# A minibinder against a YchJ-like domain

The binder covered a mixed surface on the YchJ-like middle NTF2-like domain-containing protein of Thalassospira lucentensis: a helical flank, strands bearing hydrophobic and acidic side chains, and an adjoining aromatic loop. All structures and binding outcomes described here were computed, not measured.

Target sequence: MPDSSETDLCPCGSSRRFDHCCGRFLSGADYPSTAEELMRSRYCAFVLRNGAYLSDTIAAENRGAFDAKSIERDQTDWIGLEIIDRKAGGLLDQTGQVEFIARFNENGQHHHLHERSNFERRAGKWVYVDGDFPYANGIKPGAAPQRVGRNDPCPCGSGKKFKKCCG

Starting binder, 89 residues: QTVYERALEKLDDEERAEFKFIQKFAFFSRARIRKAFQELTEALAEDREDELRALIAKLEAEAEKTDNETEKLILRRMIDLLKKFLARR

Predicted structure:
């Protein structure tokens, strides 16, 4: 973190300097105290292609499925992180959940990844356990997909696959 | 040369783009989806027909069990990639 460019804002979107935010965690100088801090630092690790940090912060039982080397070669243009919600994950908690949207560019198009991630405190340190997708990805943020259930009335009559005739 | 790089060498341009798109979702997914992506990568790199067909069957079963629409879509894209790859070889 060598010079005044080290005062660049943290990629995690906190509006803090990187070296006073996630840089502390990526360097190993400190450990995240909350699930949110871990989540933000893992996002920064994706931005900076730090596969080792990502592997080290996954729950041990899930670590073998993680390909840290592919992260080092990943060319994804991550353009932002937005924290949507948190459940627990504080200084005194043993579990936590963080819901977020991570945005990226590919082939000139904007995409997003919306995930609700589960975290646990193990031996005093937060680790990422797994995640779930609360909404269909690639859909405009803020709009739940309009789901036409397989049993919903077909708009055109009756029909096909319910939904295939429409509906 | 890594398993990942060997898998990429087996794929044509369209398959490679699909593989990389799937990978982004695996980065943040449950361990099951990350493991499925690793299995996809290994199967493509080894390029053995019976192992590829066995993986398709495994992923189809997993897609039927999941109650998450995005995970189901991710698994279906893996299945479709494997089927396209098998048909081409």
């Amino acid at each position: 973190m060598p010079d005044s460019s080290e005062t660049d804002l943290c990629p995690c979107g906190s509006s803090r300097r990187f070296d006073h935010c996630c840089g502390r965690f990526l360097s190993g100088a400190d450990y995240p105290s909350t699930a949110e801090e871990l989540m933000r630092s893992r996002y920064c690790a994706f931005v900076l292609r730090n596969g080792a940090y990502l592997s080290d912060t996954i729950a041990a039982e899930n670590r073998g499925a993680f390909d840290a080397k592919s992260i080092e070669r990943d060319q994804t243009d991550w353009i932002g992180l937005e924290i949507i919600d948190r459940k627990a994950g504080g200084l005194l908690d043993q579990t936590g959940q963080v819901e977020f949207i991570a945005r990226f560019n590919e082939n000139g198009q904007h995409h997003h990844l919306h995930e609700r991630s589960n975290f646990e405190r193990r031996a005093g340190k937060w680790v990422y356990v797994d995640g779930d997708f609360p909404y269909a990805n690639g859909i405009k943020p803020g709009a739940a997909p309009q789901r036409v259930g397989r049993n919903d009335p077909c708009p055109c009559g009756s029909g096909k696959k319910f939904k295939k005739c429409c509906g | 040369q890594t398993v990942y790089e060997r898998a990429l060498e087996k794929l044509d341009d369209e398959e490679r783009a699909e593989f990389k798109f799937i990978q982004k979702f695996a980065f943040f997914s449950r361990a099951r989806i990350r493991k499925a992506f690793q299995e996809l990568t290994e199967a493509l790199a080894e390029d053995r027909e019976d192992e590829l067909r066995a993986l398709i069957a495994k992923l189809e079963a997993e897609a039927e069990k999941t109650d998450n629409e995005t995970e189901k879509l991710i698994l279906r894209r893996m299945i479709d990639l494997l089927k396209k790859f098998l048909a081409r070889r």

The binder's second helix lay across target F46, F104 and L113, while its fifth helix met target F133. Each step made substitutions in the current lead, initially the starting binder, and was compared with it.

## Helix 2 and the neighboring contacts

The first step combined F21I, F28G and T70V, and predicted binding was stronger. In helix 2, I21 kept the contact with target H111 and added E106. In the following loop, F28 had nestled against target F46, W78, F100 and L113, whereas G28 only grazed E115 and Y128. In helix 5, V70 still touched target F133 but lacked threonine's hydrogen bond to the Y135 backbone. These contacts did not readily explain the gain, and no single substitution could be credited. All three entered the current lead.

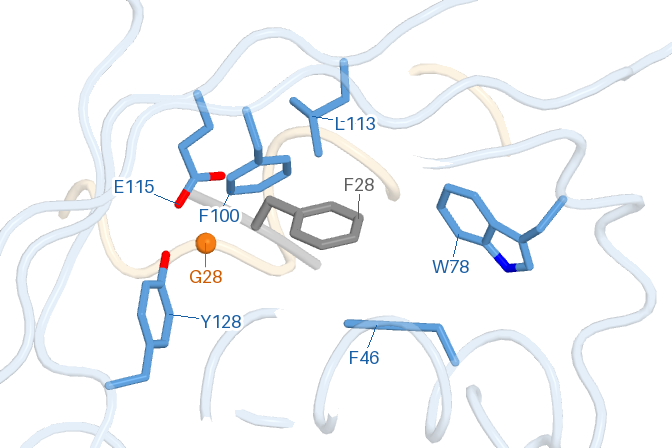
F28G near target F46, W78, L113 and Y128, with the old side chain gray, the new one orange and target residues blue. Throughout, dashed lines are the polar contacts of just the one model drawn; only those that persist from model to model count as bonds in the text.

R30K, in the same loop, left predicted binding about the same. Arginine had touched target F133 and formed a salt bridge with D132; lysine paired with both D130 and D132. Either positive side chain seemed to suit this acidic patch, and R30 stayed.

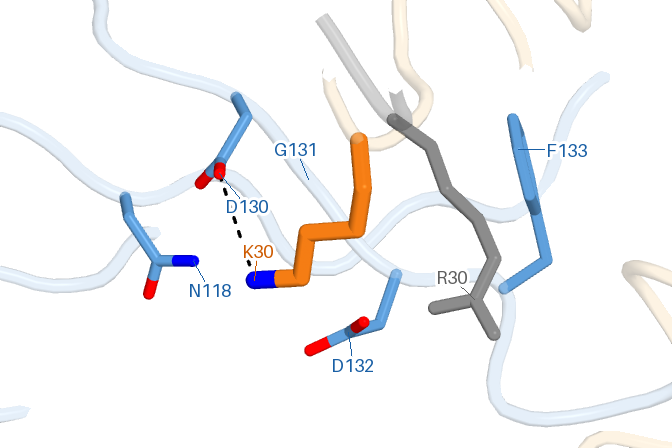
R30K beside target D130, D132 and F133.

V70L was predicted to diminish binding greatly. Valine had rested against target F133, but the leucine variant could not be placed with confidence. A longer side chain may have fitted poorly here.

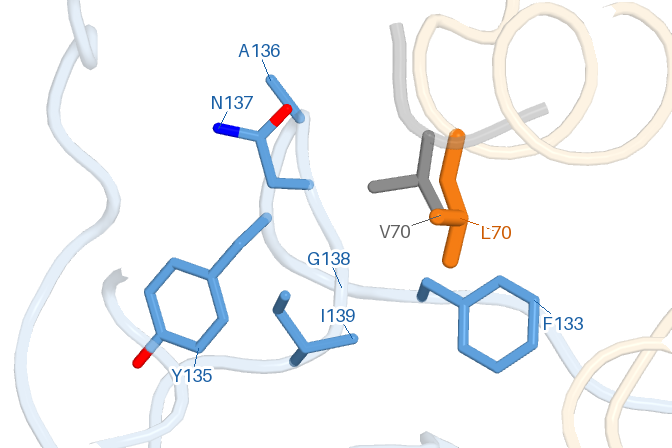
V70L near target F133 and Y135.

K24L, in helix 2, also came out far behind in the prediction, with no reliable binding arrangement. Lysine had lain along target T76, W78 and F104 and hydrogen-bonded to T76. Leucine offered hydrophobic surface but probably lacked the necessary reach and polar tip.

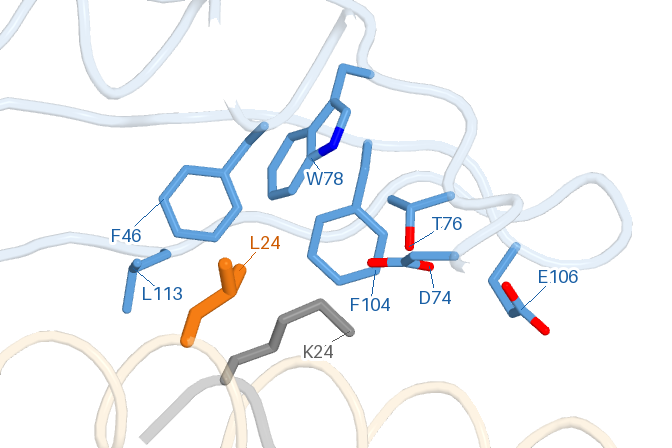
K24L among target T76, W78 and F104.

## Helix 3 and the target's helical flank

R34Y was computed to be unfavorable. Both side chains touched target A65, but elsewhere binder Q23, R30 and N68 lost polar links to target S70, D132 and F133, respectively. The local contact did not explain this, and R34 stayed.

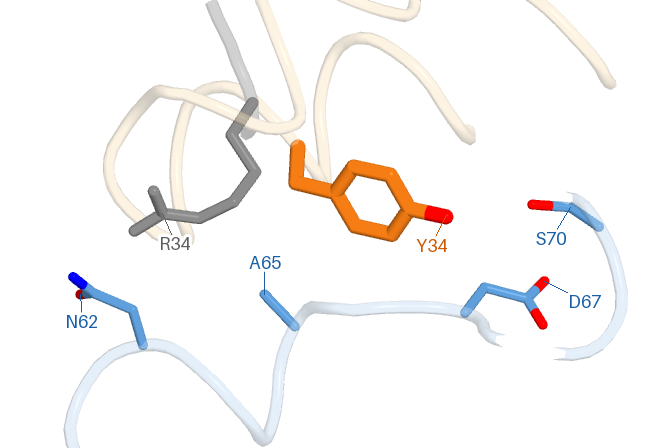
R34Y beside target N62 and A65.

## Helices 2 and 5 across the hydrophobic surface

With F25T, predicted binding was weaker. The phenylalanine in helix 2 had spanned target L113, F133 and I139; threonine reached only F133, and the binder shifted. A small polar side chain probably left this hydrophobic patch poorly covered.

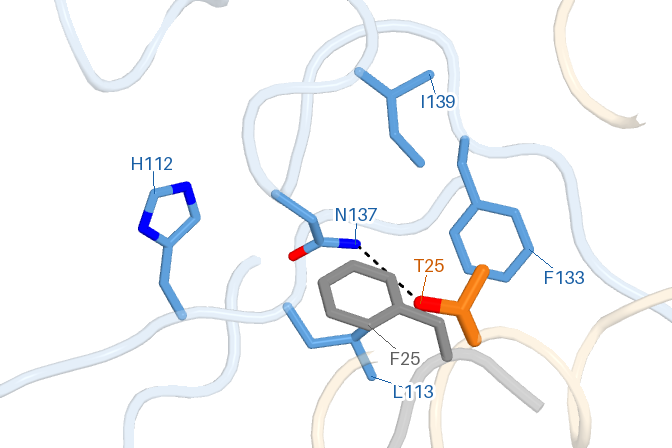
F25T near target L113, F133 and I139.

Pairing F25A with N68H was predicted to be very harmful, and no dependable pose emerged. Alanine removed the same ring, while histidine replaced a loop asparagine that had hydrogen-bonded to the target F133 backbone. Either substitution could have contributed.

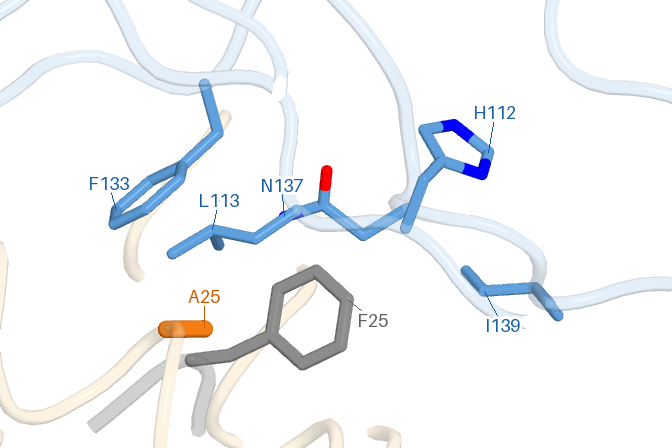
F25A near target L113, F133 and I139.

Y4F, F27L and L73Y together came out behind in the prediction. F4 in helix 1 still touched target S70, L27 in helix 2 still met F46 and I71, and position 73 in helix 5 had no consistent target contact before or after. Binder Q23, S29 and N68 lost hydrogen bonds, but the cause could not be assigned to one substitution.

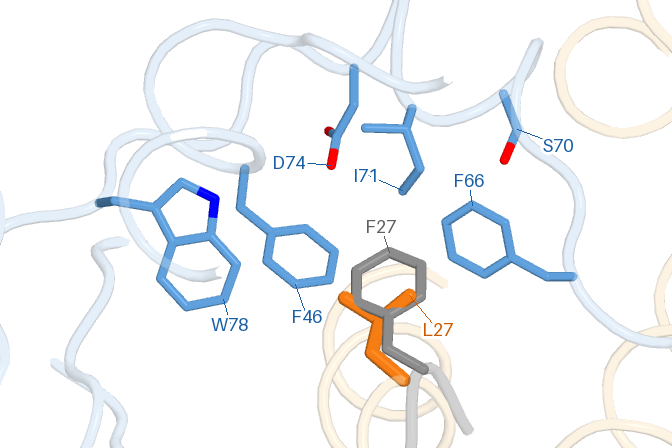
F27L beside target F46 and I71.

E69V with L73F, both in helix 5, was computed to be strongly unfavorable, leaving the binder's placement uncertain. E69 had only brushed target A136, and L73 had no lasting target contact, so the old interactions offered little explanation.

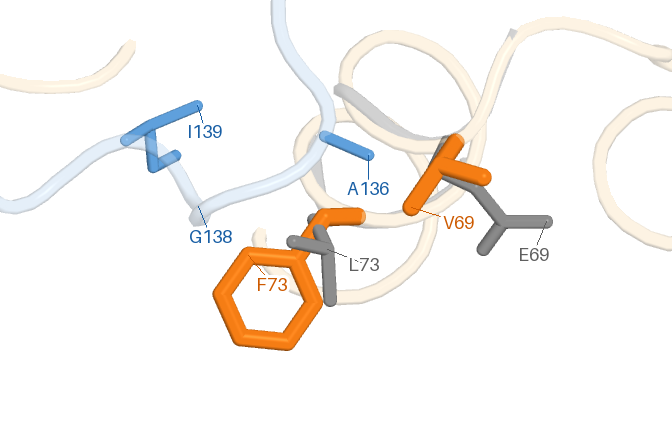
E69V and L73F near target A136 and I139, with the variant laid onto the earlier design's pose.

## The loop after helix 2

S29F was predicted to diminish binding. Serine had made a backbone hydrogen bond with target Y128; phenylalanine instead leaned on F133, and binder Q23 lost its bond to target S70. The ring may have held the loop away from the strands.

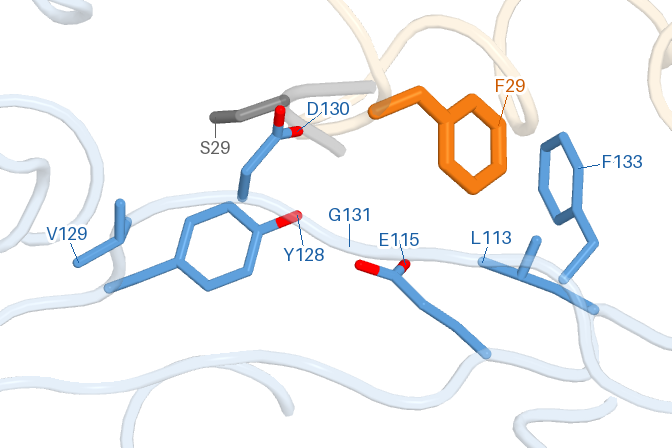
S29F near target Y128 and F133.

S29G was predicted to boost binding and joined the current lead. Glycine preserved the backbone hydrogen bond with target Y128 and added bonds to E115 and the G131 backbone, although binder I74 lost contact with target F133. Having no side chain probably let the loop settle closer, consistent with the phenylalanine result.

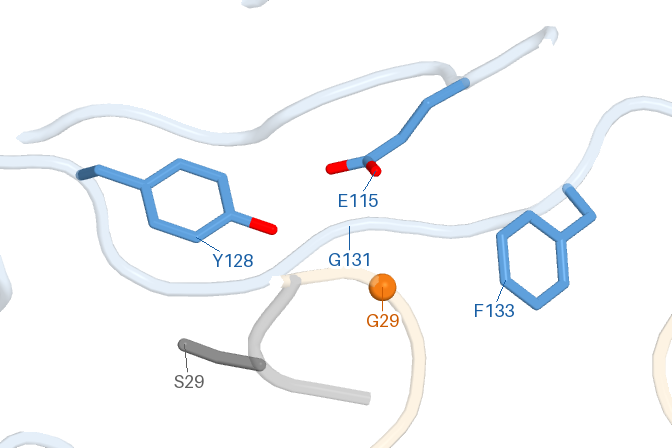
S29G near target E115, Y128 and G131, with the old binder laid onto the new pose.

## The aromatic loop and the helical flank

V70F was computed to be unfavorable. The ring kept valine's contact with target F133 and reached C156, but binder R30 lost its own contact with F133. As with leucine, extra bulk may have disturbed the fit.

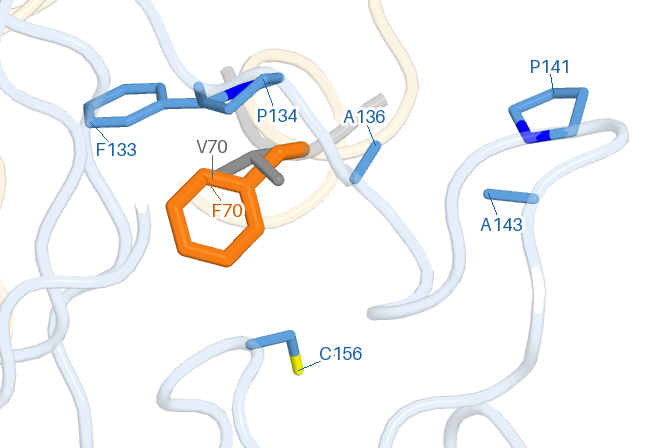
V70F near target F133 and C156.

With Q23R and N68D, predicted binding was much weaker. In helix 2, R23 retained the hydrogen bond to target S70 and added a salt bridge with D74. D68, however, lost asparagine's bonds to target D132 and the F133 backbone, and the binder shifted. Aspartate's side chain cannot normally donate a hydrogen bond and may have been repelled by D132, though its effect was not isolated.

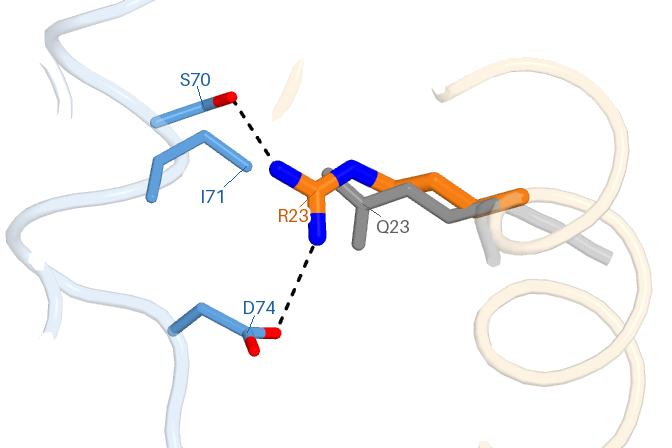
Q23R beside target S70 and D74.

F27W with L73E came out ahead in the prediction, and both entered the current lead. Tryptophan kept phenylalanine's contacts with target F46 and I71 and extended to D74 and W78. E73, like the leucine before it, made no regular target contact. The broader ring plausibly filled the site better, but the glutamate may also have contributed.

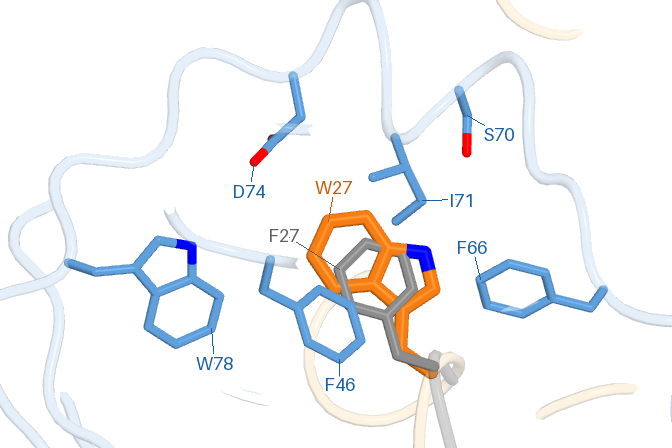
F27W among target F46, I71, D74 and W78.

V70F, tried again in this new background, was predicted to be very harmful. Phenylalanine touched target F133 as valine had, but binder Y4, E5 and A17 lost contacts with target S70, R73 and E106, respectively. Bulk here may have displaced distant parts of the binder.

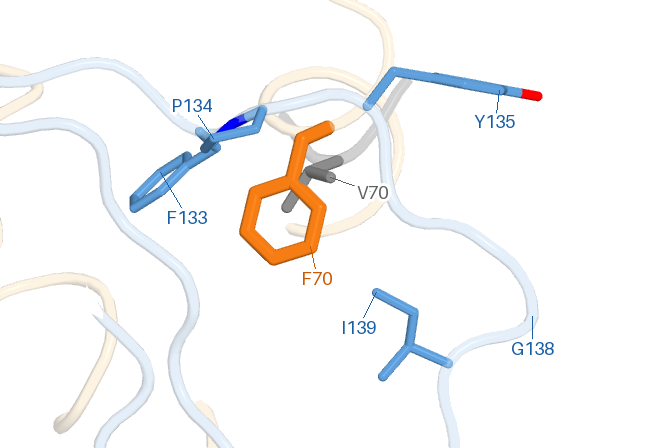
V70F near target F133 and Y135.

## The interface as a whole

The best design carried F21I, F27W, F28G, S29G, T70V and L73E. Its modelled interface was confident, and its predicted binding was far stronger than that of the starting binder.

Final binder: QTVYERALEKLDDEERAEFKIIQKFAWGGRARIRKAFQELTEALAEDREDELRALIAKLEAEAEKTDNEVEKEILRRMIDLLKKFLARR

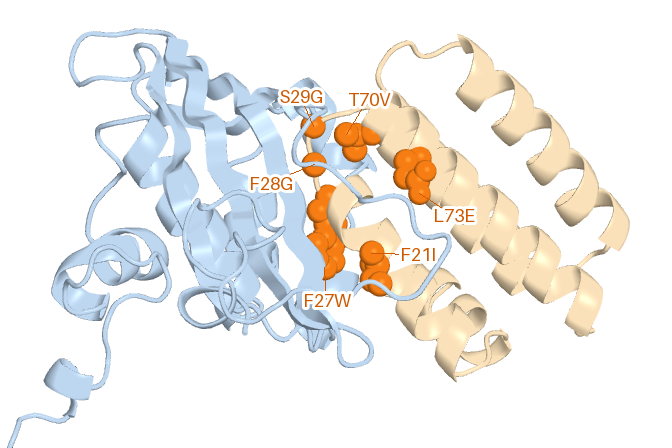
The final complex, with the target pale blue, the binder pale orange and side chains that differ from the start as orange spheres.

The predictions favored a binder whose second helix carried a long, polar-tipped K24 against target T76, W78 and F104, and a large hydrophobic F25 over target L113 and F133. Binder I21 near target H111 and W27 against target F46 and W78 completed this face, though each arrived with other substitutions. In the following loop, they favored glycine at 29, bonding through its backbone to the target strands, and accepted either arginine or lysine at 30 beside target D132. Around target F133, they favored a compact V70 and the hydrogen-bonding N68, although the latter was never changed alone.

The predictions argued against leucine at binder position 24, small side chains at 25, tyrosine at 34 and added bulk at 29 or 70. With less certainty, they also argued against a negative charge at binder position 68, next to the target's acidic patch.